# Substitutions in an antibody Fv against a putative Trypanosoma ubiquitin

The site on this putative Trypanosoma ubiquitin combines a glutamate-rich helix with a loop containing glycine, isoleucine and proline. A binder must compensate charged groups for the water they lose on burial while also fitting the less polar surface beside them. All structures and outcomes here are computational predictions, and real binding may differ.

Target sequence: MLLKVKTVSNKVIQITSLTDDNTIAELKGKLEESEGIPGNMIRLVYQGKQLEDEKRLKDYQMSAGATFHMVVALRAGC

Starting Fv: VH: QVQLVQSGAEVKKPGSSVKVSCKASGGTFTGYTMHWVRQAPGQGLEWIGRIDPEDGETNYNQKFKGRATITADKSTSTAYMELSSLRSEDTAVYYCARGGLYPTPNFAYWGQGTLVTVSS VL: QIQLTQSPSSLSASVGDRVTITCSASSSVLSIYWYQQKPGKAPKAWIYWASELESGVPSRFSGSGSGTDYTLTISSLQPEDFATYYCQQTYPKSTTFGGGTKVEIK

Co-folded model of the target and the binder:
């Protein structure tokens, strides 16, 4: 399915190699390969909600061509 | 549990082609990428290219552009790397490695290696 | 195309020595991966995201760095640490390995 991921710089990354059975972690893995950003630094937001790694894409009831927002977090550790 | 099993050693003449297979078992084939890496005797690791088996997207090291072809068959969970116009410098152990992405470490699983010898 | 330069290309050290291996990228990267390879074996994933040890990697290993400069350190070298170590980066949809550092035990 087509997924669109928008960065804070308004770059749009297209991912076509996943299905709605794949996890958010697997989406982060595709983004890591595409952008060179460690997956633990990637935060994904959809409809104002931060997505959880263990959830599947279908758990968020997405429409085809859904757009996610990507934020690059500092390494965990507050 | 995940295993990558490669085809056996090959001896080739200059100018010919070789095709090495890599069968994945004990896990999923989709959701990951398959990479090919070679190592000439006494030398370092050299990346050849990769494939995403889900959509067939490939990317190659520019050094191998026009000579390397990477394919995958989802029905058999098998990736292939073909190298054409072989030269003596292509003598190496050829590895497949699974692109394990977040949270799984990248290249956590490697095949056993396939020795390809190019000699007259 | 990002190039990785490892230093030194080889070293010889005694058991108990502190060993440091460097990996320099031609342009800034967000992370580096490290692999250990013993003769006749496929490489093993060793350190990911510059500093995270793979399961089963002894705590005498550590990784650090950011931007263009990364290190792998062995705090007290052991006989089983004899191997070649490679750094790696994976951007974009590609892989670059460093030239390797061979660690020999005296």
């Amino acid at each position: 399915m087509l997924l669109k991921v928008k960065t804070v710089s308004n770059k749009v990354i297209q991912i076509t190699s996943l299905t709605d059975d794949n996890t958010i972690a697997e989406l982060k893995g595709k983004l890591e390969e595409s952008e060179g950003i460690p997956g633990n630094m990637i935060r994904l937001v959809y409809q104002g909600k931060q997505l959880e790694d263990e959830k599947r894409l279908k758990d968020y009831q997405m429409s085809a061509g859904a757009t996610f927002h990507m934020v690059v977090a500092l390494r965990a550790g507050c | 549990q995940v295993q990558l099993v490669q085809s056996g050693a090959e001896v080739k003449k200059p100018g010919s082609s070789v095709k090495v297979s890599c069968k994945a078992s004990g896990g999923t084939f989709t959701g990951y990428t398959m990479h090919w890496v070679r190592q000439a005797p006494g030398q370092g690791l050299e990346w050849i290219g990769r494939i995403d088996p889900e959509d067939g997207e490939t990317n190659y090291n520019q050094k191998f552009k026009g000579r390397a072809t990477i394919t995958a068959d989802k029905s058999t969970s098998t990736a292939y790397m073909e190298l054409s116009s072989l030269r003596s410098e292509d003598t190496a152990v050829y590895y497949c490695a699974r692109g394990g992405l977040y949270p799984t470490p990248n290249f956590a699983y490697w095949g056993q290696g396939t020795l390809v010898t190019v000699s007259s | 195309q990002i190039q990785l330069t490892q230093s030194p290309s080889s070293l010889s050290a005694s058991v108990g020595d502190r060993v440091t291996i460097t990996c320099s990228a031609s342009s800034s990267v967000l992370s580096i991966y490290w692999y250990q390879q013993k003769p006749g074996k496929a490489p093993k994933a060793w350190i990911y995201w510059a500093s995270e040890l793979e399961s089963g990697v002894p705590s005498r290993f550590s990784g650090s760095g950011s931007g263009t400069d990364y290190t792998l350190t062995i705090s007290s070298l052991q006989p089983e640490d004899f191997a070649t170590y490679y750094c790696q980066q994976t951007y974009p949809k590609s892989t670059t390995f460093g030239g390797g550092t061979k660690v020999e035990i005296k």

Residues are numbered sequentially along each chain. Each candidate is compared with the parent sequence, meaning the best design up to that point.

(1) Heavy-chain H35R is predicted to strengthen binding. The CDR-H1 histidine only grazes target E33, whereas the longer, positively charged arginine forms a salt bridge with it. This pairing appears to outweigh a lost hydrogen bond between heavy-chain D55 and target T16, and the candidate becomes the parent sequence.

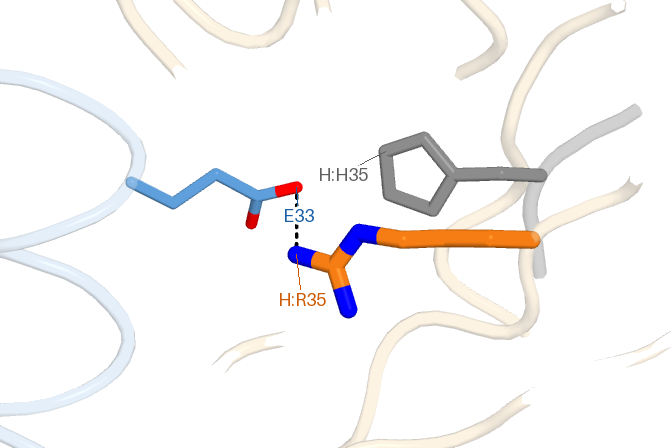
Heavy-chain H35R beside target E33, with the old side chain gray, the new one orange and the target residue blue. Throughout, dashed lines are the polar contacts of just the one model drawn; the text counts only contacts that most of the models share.

(2) Light-chain S31M is predicted to be tolerated. Both side chains rest against target P38 from CDR-L1, so methionine adds no new partner, while light-chain W49 and Y91 lose their packing against target P38 and G36, respectively. Serine is retained.

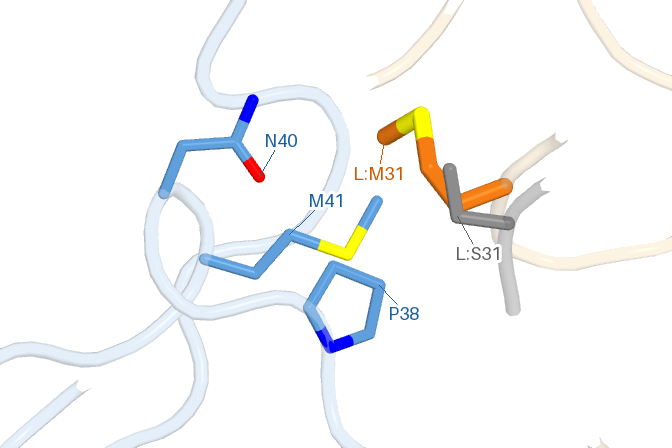
Light-chain S31M with target P38, N40 and M41.

(3) Computed binding is essentially unchanged by light-chain E52A. Neither residue at this CDR-L2 position contacts the target consistently, which probably explains why removing the charge matters little. The substitution is not adopted.

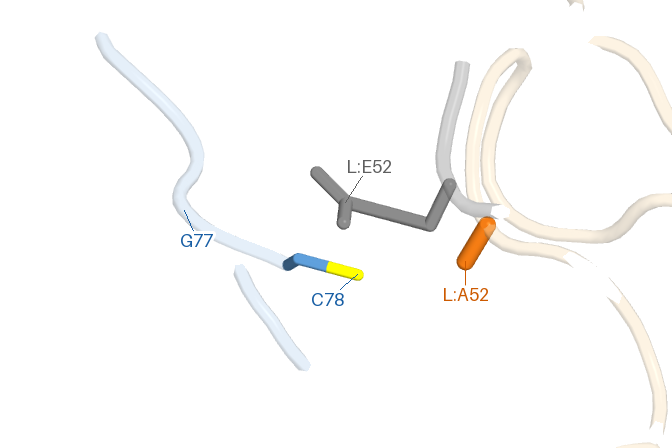
Light-chain E52A with target G77 and C78.

(4) Heavy-chain T30S is predicted to be neutral. The CDR-H1 threonine has no stable target contact, and serine merely brushes target N22, suggesting a peripheral position. The parent sequence stands.

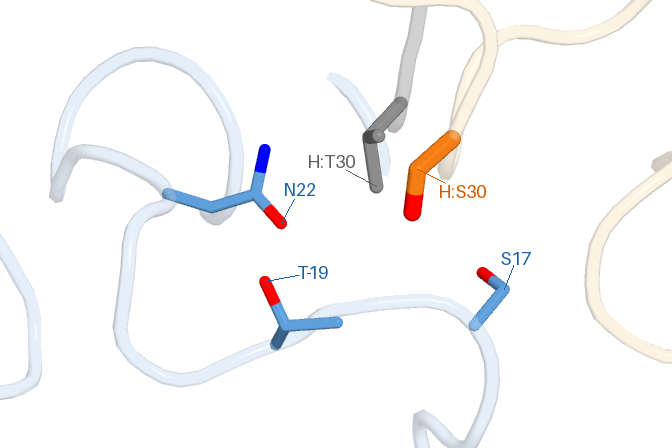
Heavy-chain T30S with target S17, T19 and N22.

(5) With light-chain W49L, computed binding goes down sharply. The CDR-L2 tryptophan donates a hydrogen bond to target E32 and lies across target P38, G39 and N40. Leucine has neither the donor nor the broad ring, a plausible cause, although this candidate cannot be placed reliably enough to describe its contacts. Tryptophan stays.

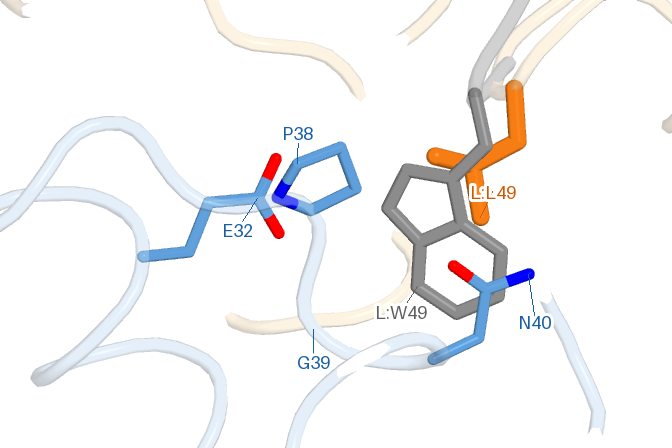
Light-chain W49L with target E32, P38, G39 and N40.

(6) Heavy-chain R35H/light-chain T90R leaves computed binding about level. Restoring histidine removes the salt bridge to target E33, and the CDR-L3 arginine, like threonine, only skims target G36. Heavy-chain L101 gains packing against target G29, and light-chain W49 against target E32. Since histidine is the poorer residue in candidate 1, T90R may be offsetting the reversion. The pair is not carried forward.

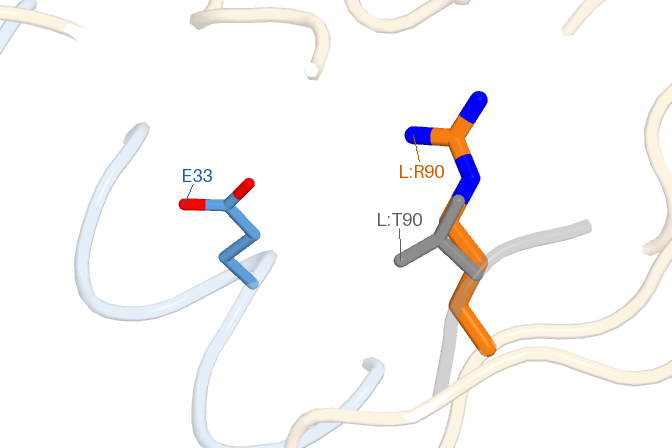
Light-chain T90R with target E33.

(7) Light-chain Y33W is predicted to weaken binding. The CDR-L1 tyrosine hydrogen-bonds to target E32, while tryptophan only leans against it. That carboxylate seems better served by a well-placed hydroxyl than by a larger ring, even with added packing between heavy-chain Y102 and target G39. Tyrosine is kept.

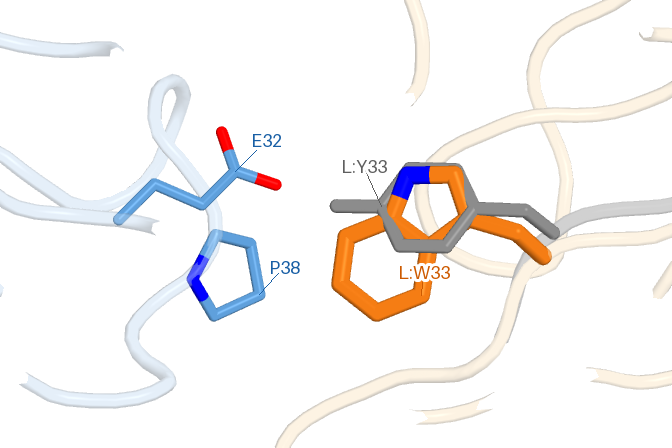
Light-chain Y33W with target E32 and P38.

(8) Heavy-chain Y32E is predicted to be damaging. CDR-H1 loses the tyrosine's hydrogen bond to target E26 and the neighbouring G31 backbone's bond to target K30. Glutamate finds no steady partner and may be repelled by the acidic helix. Heavy-chain D55 regains its bond to target T16, and heavy-chain Y102 gains contact with target G39 and N40, apparently without compensating. The candidate is set aside.

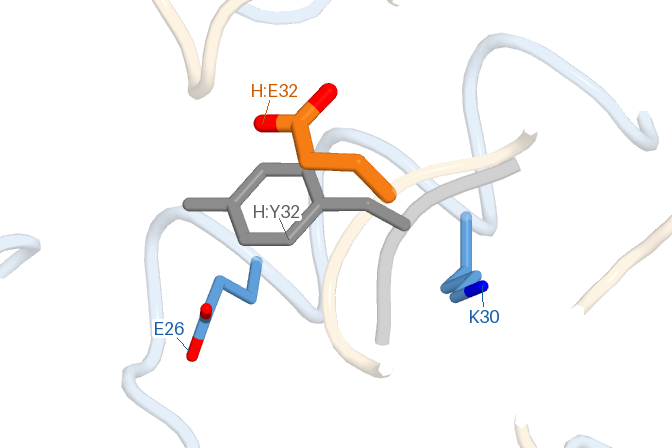
Heavy-chain Y32E with target E26 and K30.

(9) For heavy-chain T33V/light-chain T90R, computed binding goes up. The CDR-H1 threonine packs against and hydrogen-bonds to target E33; valine preserves the packing and bonds through its backbone. Light-chain R90 replaces a marginal contact at target G36 with a salt bridge to target E32. In the heavy chain, R50 gains a hydrogen bond to the target E33 backbone, T104 gains one to target E32, and P105 settles against target G29. Better charge pairing and fit are plausible causes, but this comparison does not separate the substitutions. Both enter the parent sequence.

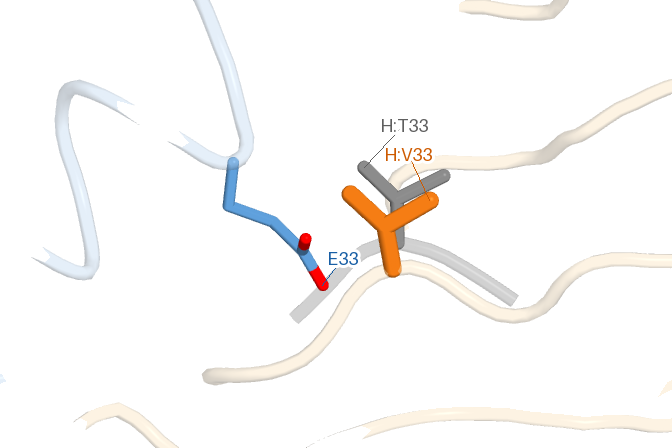
Heavy-chain T33V with target E33, the old binder superimposed on the new pose.

(10) Heavy-chain P105L is predicted to be severely damaging. The CDR-H3 proline fits against target G29, E32 and E33. Leucine loses the E33 contact, and the hydrogen bonds just gained by heavy-chain R50 and T104 disappear. Proline, whose compact ring probably shapes the loop against the helix, is retained.

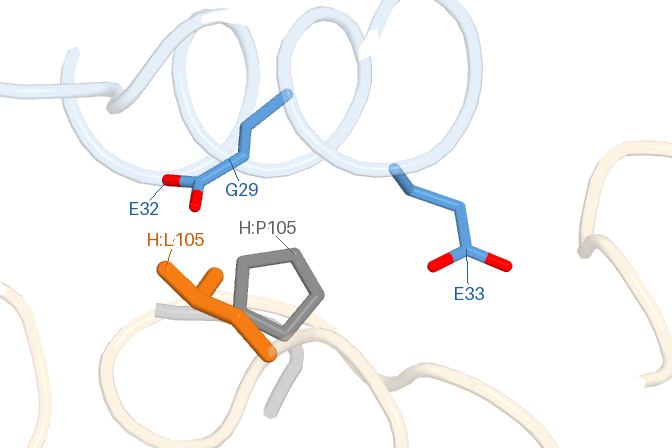
Heavy-chain P105L with target G29, E32 and E33.

(11) Light-chain Y91L is predicted to be advantageous. Direct contacts explain little: the CDR-L3 tyrosine grazes target G36, and leucine grazes target E33 and G36. However, adjacent light-chain R90 gains a salt bridge to target E33, while heavy-chain R50 loses its bond to that residue's backbone. The smaller side chain may help R90 reposition, and it joins the parent sequence.

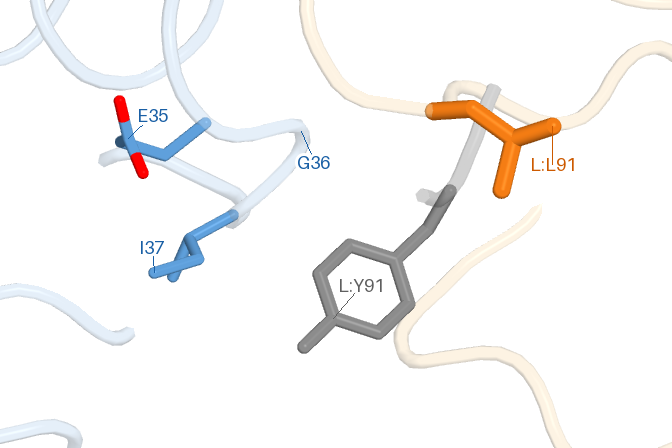
Light-chain Y91L with target E35, G36 and I37.

(12) Computed binding goes down with heavy-chain Y102R. The CDR-H3 tyrosine rests on target A25, whereas arginine lies against target E26 without forming a salt bridge. An unpaired charge seems a poor exchange for aromatic packing, and tyrosine remains.

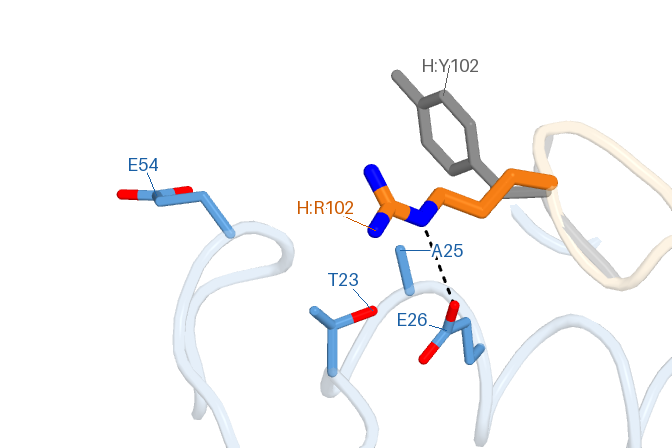
Heavy-chain Y102R with target T23, A25, E26 and E54.

(13) Heavy-chain T104P is predicted to weaken binding. The threonine's hydrogen bond to target E32 gives way to a glancing contact. Proline cannot donate such a bond and may also distort CDR-H3. It is not adopted.

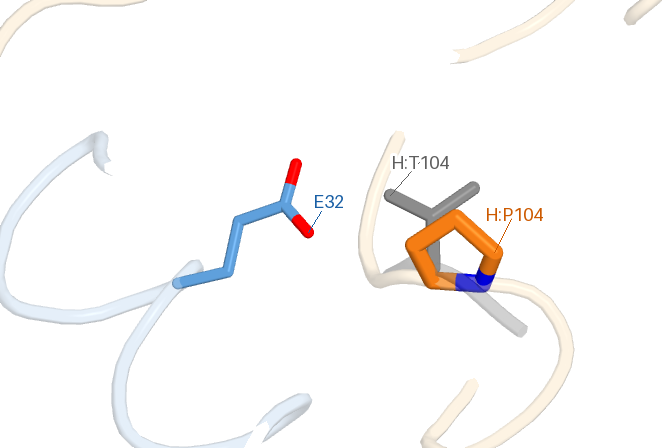
Heavy-chain T104P with target E32.

(14) Heavy-chain P105Y sends computed binding steeply down. Proline's packing across target G29, E32 and E33 dwindles to faint contact with G29 and E33. Heavy-chain L101 also loses its packing against target E26 and K30, as does light-chain K93 against target S34, suggesting that the bulky ring pries the surfaces apart. Proline stays.

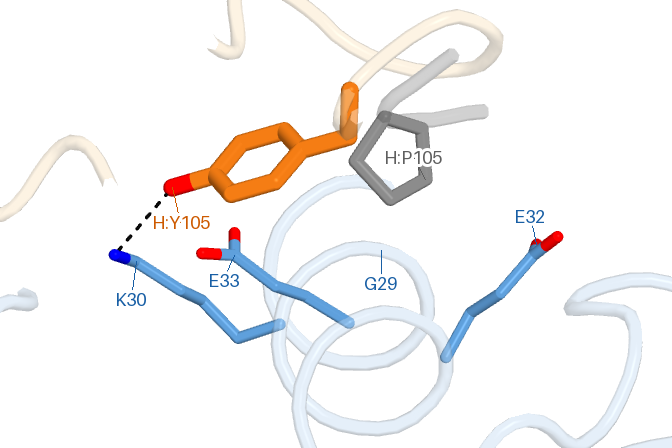
Heavy-chain P105Y with target G29, K30, E32 and E33.

(15) Light-chain W49Y is predicted to be damaging. Tyrosine keeps the hydrogen bond to target E32 and the packing against target P38 and N40, and bonds to the target G39 backbone, so local contacts do not explain the decline. The cost may lie in CDR-H3: although heavy-chain Y102 gains packing, L101, T104 and P105 lose their interactions with target K30, E32 and G29, respectively. Tryptophan is retained.

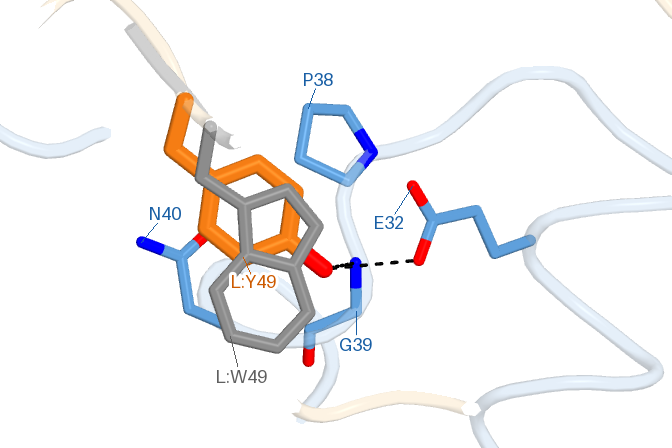
Light-chain W49Y with target E32, P38, G39 and N40.

The best design overall is candidate 11, carrying heavy-chain T33V/H35R and light-chain T90R/Y91L. Its interface is modelled with confidence, and its predicted binding is far better than that of the starting Fv.

Final Fv: VH: QVQLVQSGAEVKKPGSSVKVSCKASGGTFTGYVMRWVRQAPGQGLEWIGRIDPEDGETNYNQKFKGRATITADKSTSTAYMELSSLRSEDTAVYYCARGGLYPTPNFAYWGQGTLVTVSS VL: QIQLTQSPSSLSASVGDRVTITCSASSSVLSIYWYQQKPGKAPKAWIYWASELESGVPSRFSGSGSGTDYTLTISSLQPEDFATYYCQQRLPKSTTFGGGTKVEIK

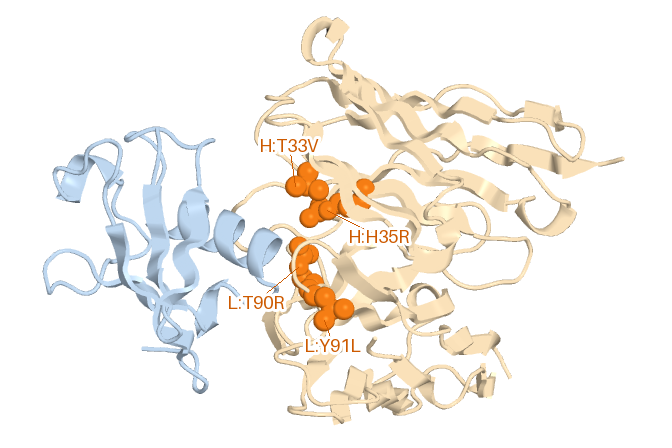
The final complex, with the target pale blue, the binder pale orange and side chains that differ from the start as orange spheres.

The predictions favour a binder organised around target E32 and E33. Arginines at heavy-chain 35 and 50 and light-chain 90 pair with E33, while heavy-chain T104 and light-chain Y33 and W49 donate hydrogen bonds to E32. Along the helix, they favour compact proline at heavy-chain 105 and tyrosine at heavy-chain 32 and 102. Tryptophan at light-chain 49 covers the loop around target P38 and outperforms both leucine and tyrosine, whereas light-chain 91 does better with leucine than tyrosine. The predictions argue against removing donors to target E32, adding bulk opposite target G29, placing an acid near target E26, or trading aromatic packing for a positive charge that forms no salt bridge.